# Mutating a minibinder against a DUF4262 protein

The target is a DUF4262 domain-containing protein from Alphaproteobacteria.

Target sequence: MPTSRDPMSIVQDNIDRTGQHLFAIFGSDDEPAFVYTVGNAVRGLPELLLIGNFRATVAGGILNDLGTIMRKQERALSGDIGLGGRYPVRIRRASEGAKFKWTIQAGQYLGHDHYDVLQVLLCDYDGHYPGERGCNPDFGVPLA

Starting binder: MKKKKVKRIKLDGNQYLEYYVDSDDVPIFAITEKQLEILKKQGVNFEILGSYIDKRSGKKKYEFIITFKN

The predicted pose of the binder on its target:
């Protein structure tokens, strides 16, 4: 029988090593999948949230790249950020409710709800972001 | 220990469990009970961390982490 690892020590080790760990929440027939970070708030930085039925490794990679940029510059991300693709990702501040609807476990891990959430938006092939006219429904994710 | 191989396992509702194998960057995942029952049949090593009621959907979600066996 393999020795069980303490799951919370794994999360803490990743936060200590890299600054954040990812939570990937699966979707269903009536809700989208989403990925978010936990750990940036320890440095007084916001957590990142990406909503949509994108491949988890792609969404996770985007959040890890953005988290690295944010921690290196030591300030919250804002605006449009190029990651080498055809279009930038777009950063928006999420509502206060996002902490209780989306990044639910971040507060439990951190022990408090004194952190901000930034939502990372991807656009469709025509450059339309969520909420814009003509945005492909696959990219028209909820605004948190 | 940089790993490039991707494991991809279909779950319910056109959802896929996807992660880089042998990576310490594998997320904590959360799934419904229906999805968990499907996962149990796939032969993947994982460990349940806990469960909660997702306030958005009212559904119970199970948190887990992929474990690796050599």
């Amino acid at each position: 029988m393999p020795t069980s690892r303490d799951p919370m020590s794994i999360v803490q080790d990743n936060i200590d090593r890299t600054g954040q760990h990812l939570f990937a929440i699966f979707g269903s027939d009536d809700e989208p999948a989403f990925v978010y970070t936990v750990g940036n708030a320890v440095r007084g930085l916001p957590e990142l949230l990406l909503i949509g039925n994108f491949r988890a490794t792609v969404a996770g990679g985007i959040l890890n790249d953005l988290g690295t940029i944010m921690r290196k510059q030591e300030r919250a991300l804002s605006g449009d950020i190029g990651l080498g693709g055809r279009y930038p990702v777009r950063i928006r501040r999420a509502s206060e409710g996002a902490k209780f609807k989306w990044t639910i476990q971040a507060g439990q891990y951190l022990g408090h709800d004194h952190y901000d959430v930034l939502q990372v938006l991807l656009c469709d092939y025509d450059g339309h972001y969520p909420g814009e006219r003509g945005c492909n429904p696959d990219f028209g994710v909820p605004l948190a | 220990m940089k790993k490039k191989k991707v494991k991809r396992i279909k779950l319910d509702g056109n959802q896929y469990l996807e992660y880089y194998v042998d990576s310490d960057d594998v997320p904590i995942f959360a799934i419904t009970e229906k999805q968990l029952e499907i996962l149990k049949k796939q032969g993947v090593n994982f460990e349940i961390l806990g469960s909660y009621i997702d306030k958005r959907s009212g559904k119970k979600k199970y948190e887990f982490i992929i474990t690796f066996k050599n």

All structures and binding outcomes here are predictions from computed complexes, not measurements.

## I31E

The binder's Ile31, in strand 3, rests against target Phe26. Does the I31E candidate hold the target more tightly?

Seemingly not; its predicted grip loosens greatly, and no reliable complex emerges. A carboxylate probably suits the aromatic ring poorly. The starting design remains the parent sequence, which only a predicted improvement replaces.

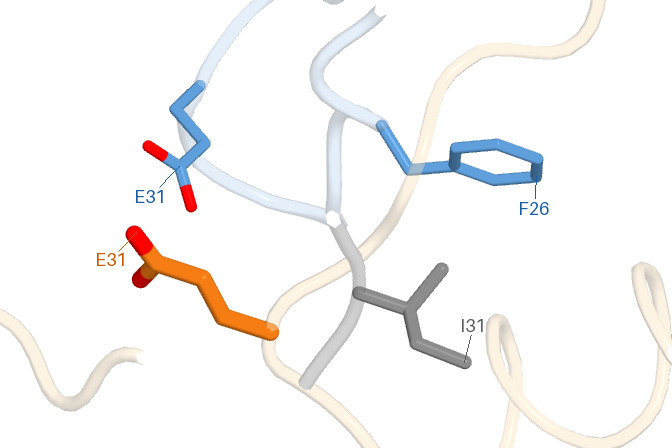
I31E overlaid on the parent's pose, with the old side chain gray, the new one orange, and target Phe26 and Glu31 blue. These views use one predicted model apiece and draw its polar contacts as dashes; the description keeps to bonds found in a majority of the models.

## S57K

Ser57, in a binder loop, grazes target Glu31. What happens to binding with S57K?

Predicted binding deteriorates sharply. The binder finds no dependable placement, so contacts cannot explain why lysine fares badly near an acidic residue.

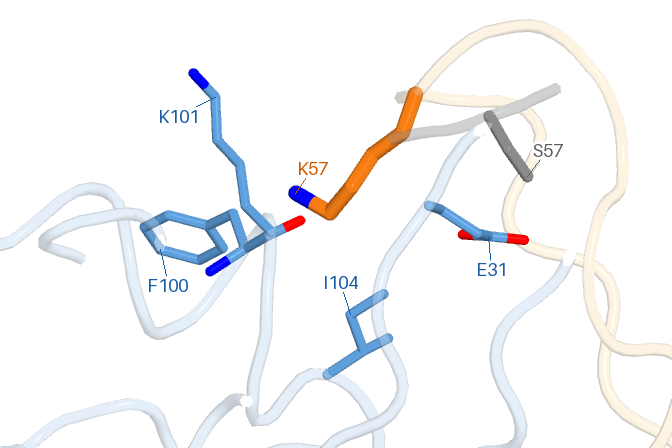
S57K overlaid on the parent's pose, with target Glu31, Phe100, Lys101 and Ile104.

## K55R

Lys55, in the same binder loop, brushes target Phe100 and Ile104. Gain, loss or no change from K55R?

A predicted gain. The arginine lies against Phe100, perhaps because its flat guanidinium group suits the ring, although binder Asp24 loses its salt bridge to target Arg17. K55R joins the parent sequence.

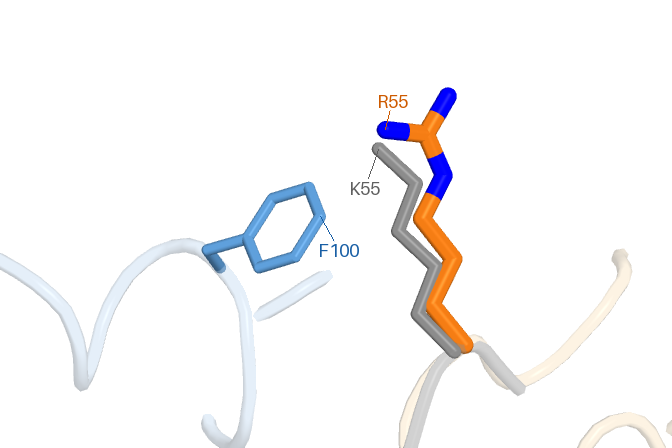
K55R beside target Phe100.

## L11R

The binder's Leu11, in strand 1, presses on target Phe26. Would you keep the L11R candidate or drop it?

Drop it; modeled binding suffers badly, with no convincing pose. The charge likely disrupts the nonpolar cluster around Phe26.

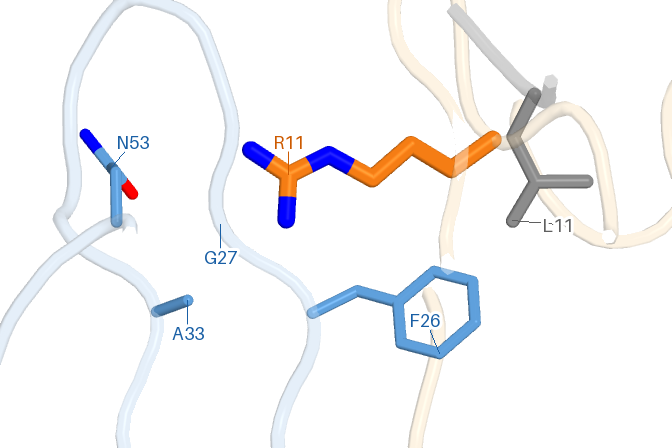
L11R with target Phe26, Gly27, Ala33 and Asn53.

## E47I

Glu47, in binder strand 4, touches and hydrogen-bonds to target Ser4. How would you rate E47I?

Very harmful, the prediction suggests. Isoleucine's side chain cannot hydrogen-bond and makes no lasting target contact. Despite gains elsewhere, binder Lys59 also lets go of target Ser28 and Asp30, which may add to the cost.

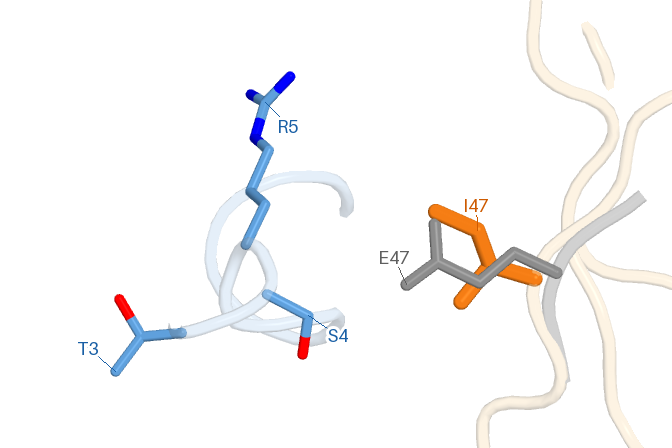
E47I with target Thr3, Ser4 and Arg5.

## Y20F

Tyr20, in binder strand 2, leans on target Thr57. What consequence does Y20F have?

Essentially none for predicted binding. Phenylalanine keeps the contact, suggesting that the hydroxyl is dispensable. The parent sequence retains tyrosine.

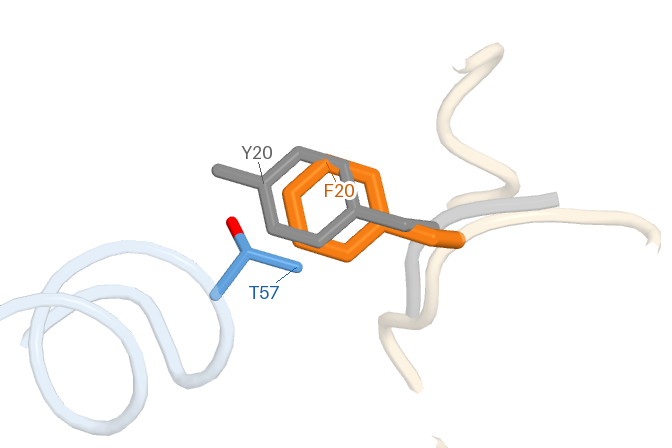
Y20F beside target Thr57.

## L11R+E63D

Binder Leu11 contacts target Phe26, while Glu63, in binder strand 5, lies against target Gln105 and hydrogen-bonds to it and Tyr109. Does L11R+E63D tighten the hold?

Seemingly not; the computed hold is far weaker and the pose uncertain. L11R alone could account for this, so the effect of E63D is unknown.

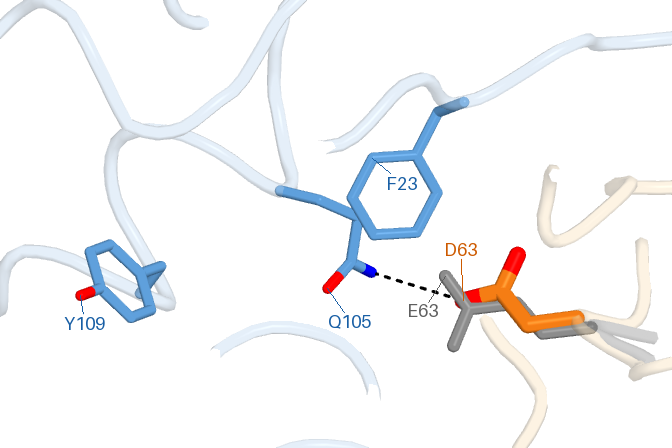
E63D with target Phe23, Gln105 and Tyr109.

## E18D

Glu18, in binder strand 2, nestles against target Arg55 and Thr57. It forms a salt bridge with that arginine and hydrogen bonds with target Ala56 and Thr57. What happens when the binder carries E18D?

Binding is expected to deteriorate severely. Aspartate keeps the salt bridge but loses the packing against target Arg55 and the bond to Thr57's backbone. Reach apparently matters even with the charge preserved.

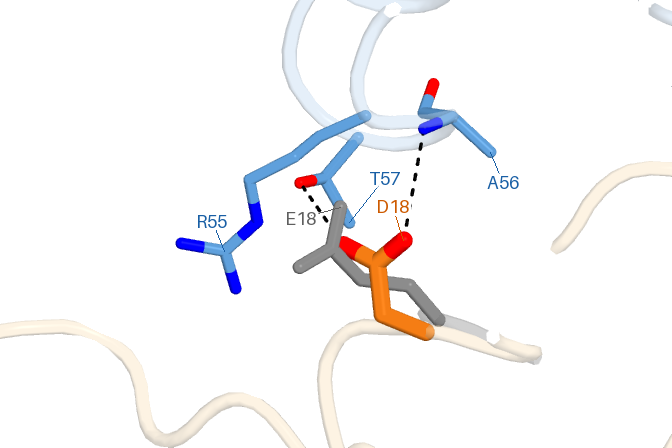
E18D with target Arg55, Ala56 and Thr57.

## F29L+E47Q

Phe29, in binder strand 3, covers target Ala24 and Phe26, and binder Glu47 bonds to target Ser4. Gain, loss or no change from F29L+E47Q?

A large predicted loss, leaving no trustworthy complex. Removing the aromatic ring, the charge or both could be responsible; neither mutation is tested alone.

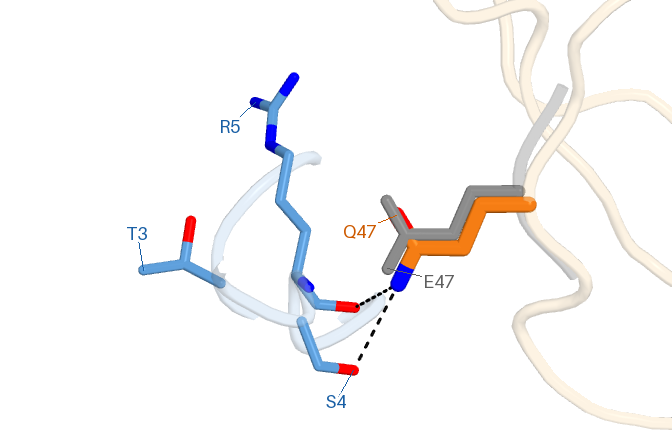
E47Q with target Thr3, Ser4 and Arg5.

## A30L

Ala30, in binder strand 3, pairs its backbone with target Ala24 and Phe26 and touches target Ile25. Would you keep A30L or drop it?

Drop it; predicted binding suffers greatly, and no pose is credible. Leucine is probably too bulky to let the strands pair closely.

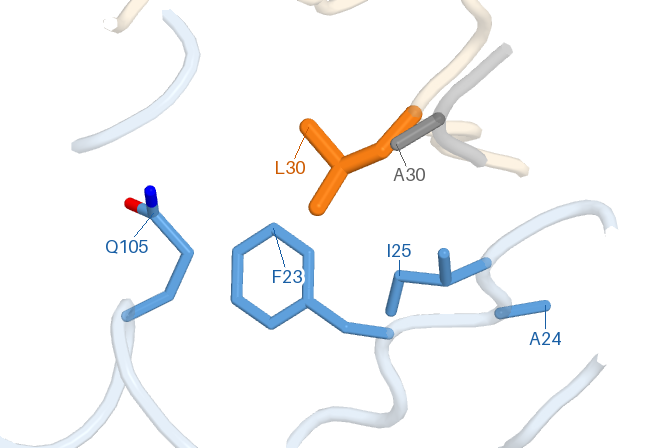
A30L with target Phe23, Ala24, Ile25 and Gln105.

## Y19H

Tyr19, in binder strand 2, only skims target Thr57. How does Y19H rate?

Harmful, according to the prediction. Histidine skims Thr57 too, so the local contact offers no explanation. Elsewhere, binder Pro27 loses touch with target Ala24, while binder Asp25 gains a salt bridge to target Arg17.

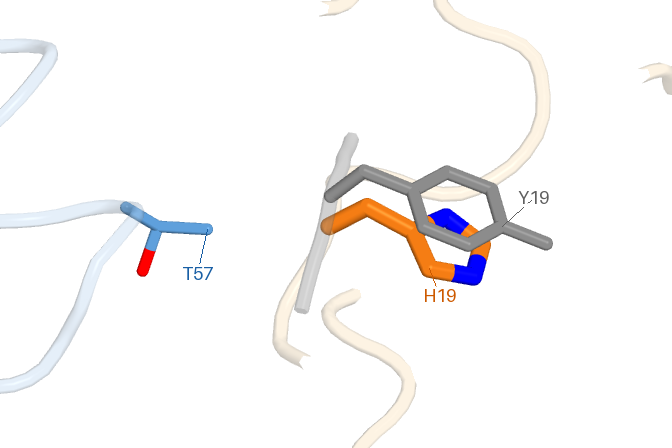
Y19H beside target Thr57.

## Y52F

Tyr52, in binder strand 4, sits against target Gln105. What consequence does Y52F have for binding?

Modeled binding becomes stronger. The ring now meets target Ile25 and Ile104, a nonpolar patch it probably suits better without the hydroxyl. Binder Arg55 also gains a hydrogen bond to the backbone of target Phe100. Y52F joins the parent sequence.

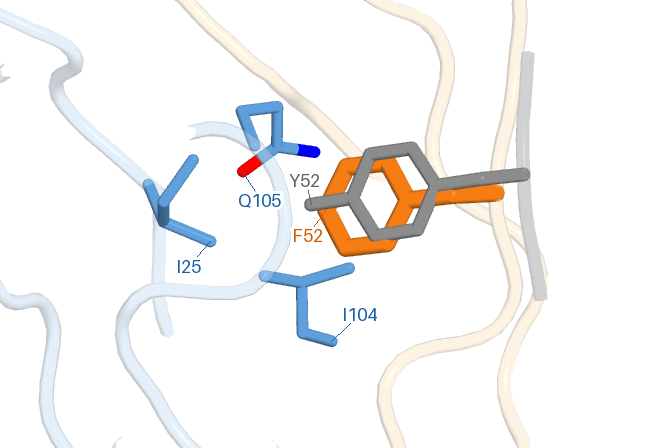
Y52F with target Ile25, Ile104 and Gln105.

## N14K+E63M

Asn14, in a binder loop, has no consistent target partner, and binder Glu63 hydrogen-bonds to target Gln105. Does the N14K+E63M candidate hold on more tightly?

Seemingly yes; predicted binding improves. Binder Lys14 lightly touches target Asn53 and Asp138, and Met63 trades the hydrogen bond for packing against Gln105. That packing may help, but neither mutation can be credited separately. Both enter the parent sequence.

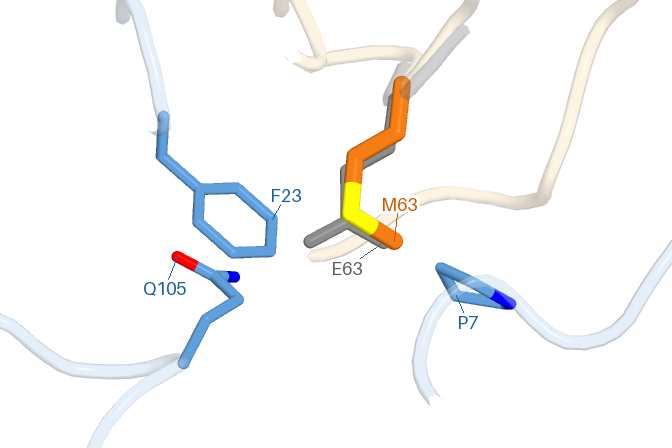
E63M with target Pro7, Phe23 and Gln105.

## Y16H

Tyr16, in binder strand 2, makes glancing contact with target Phe26. What happens to binding with Y16H?

It is predicted to stay level. Histidine is equally peripheral, so this side chain probably contributes little to the interface. The mutation is not carried forward.

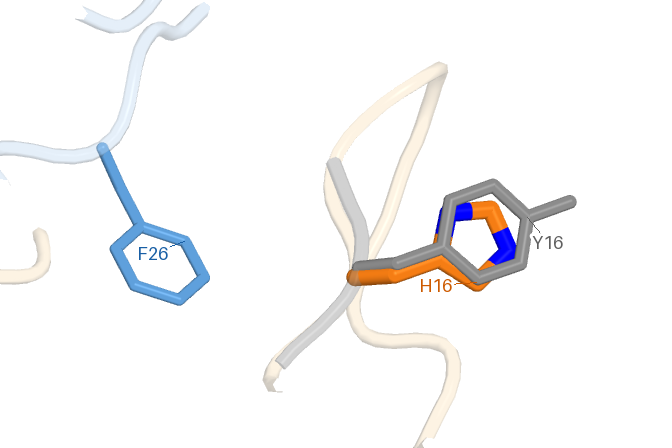
Y16H beside target Phe26.

## R8D

Arg8, in binder strand 1, lies near another positive charge, target Arg55. Gain, loss or no change from R8D?

A large computed loss, even though aspartate forms a salt bridge with that arginine. Binder Glu18 loses its bond to target Thr57's backbone, binder Phe52 leaves target Ile25, and binder Arg56 loses its bond to target Pro32. These shifts may outweigh the new charge pair.

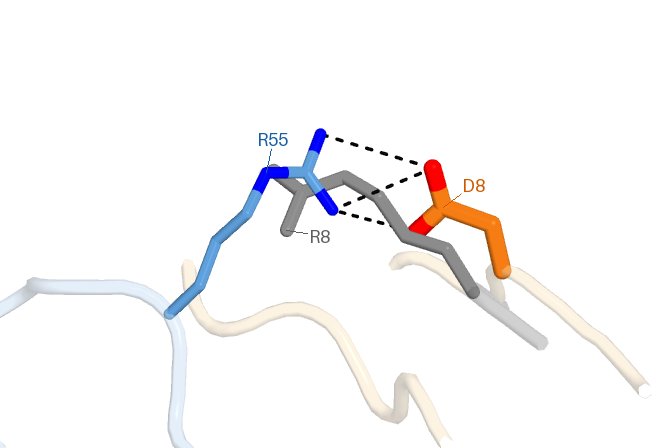
R8D beside target Arg55.

## Q35F

Gln35, in the binder's helix, hydrogen-bonds to the backbone of target Gly27. Is Q35F one to keep or drop?

Drop it; predicted binding suffers. Phenylalanine only grazes Gly27 and cannot supply the hydrogen bond, a likely cause. Binder Gln15 also loses its bond to target Asn53.

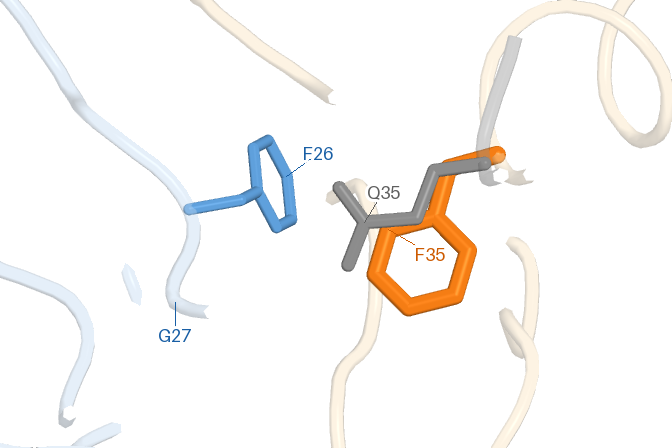
Q35F with target Phe26 and Gly27.

## S57D

In the current parent sequence, loop residue Ser57 hydrogen-bonds to target Glu31. How would you rate S57D?

Most likely neutral for predicted binding, so serine stays. Aspartate only brushes target Gly27, Ser28 and Glu31. Given the earlier lysine result, this position may prefer a short side chain.

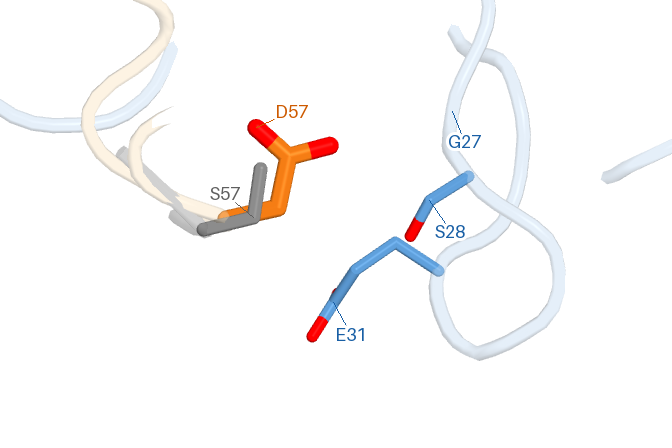
S57D with target Gly27, Ser28 and Glu31.

## What this target wants from a binder

The best design carries N14K+Y52F+K55R+E63M. It is predicted to bind far better than the start, with a confidently modeled interface.

Final binder: MKKKKVKRIKLDGKQYLEYYVDSDDVPIFAITEKQLEILKKQGVNFEILGSFIDRRSGKKKYMFIITFKN

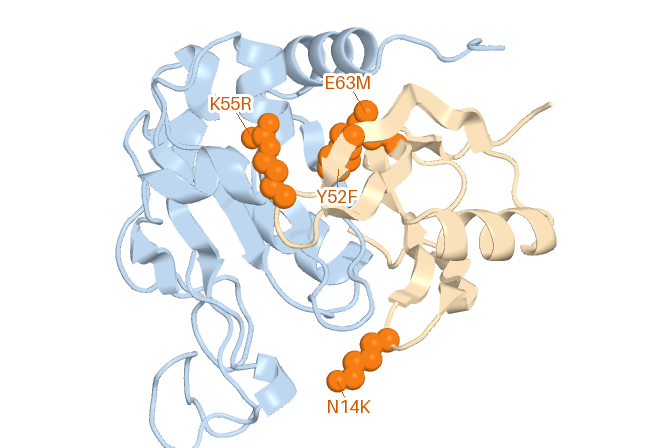
The final complex, with the target pale blue, the binder pale orange and the mutated side chains as orange spheres.

The predictions favor a binder strand that pairs with the backbone of target Leu22, Ala24 and Phe26 through Ile28 and a small Ala30. They also favor nonpolar binder residues around target Phe26: Leu11, Leu17, Phe29 and Ile31. Near target Phe100 and Ile104, they prefer phenylalanine at binder position 52 and arginine at 55. Binder Met63 and Lys14 are supported only as a pair.

Among polar contacts, the models favor the full reach of binder Glu18 toward target Arg55 and Thr57, along with the binder's Gln35 and Glu47. They tolerate binder Phe20, His16 and Asp57.

They disfavor arginine at binder position 11, glutamate at 31, bulk at 30, histidine at 19 and lysine at 57. They also disfavor aspartate at 8, a reminder that a new salt bridge need not improve the interface as a whole.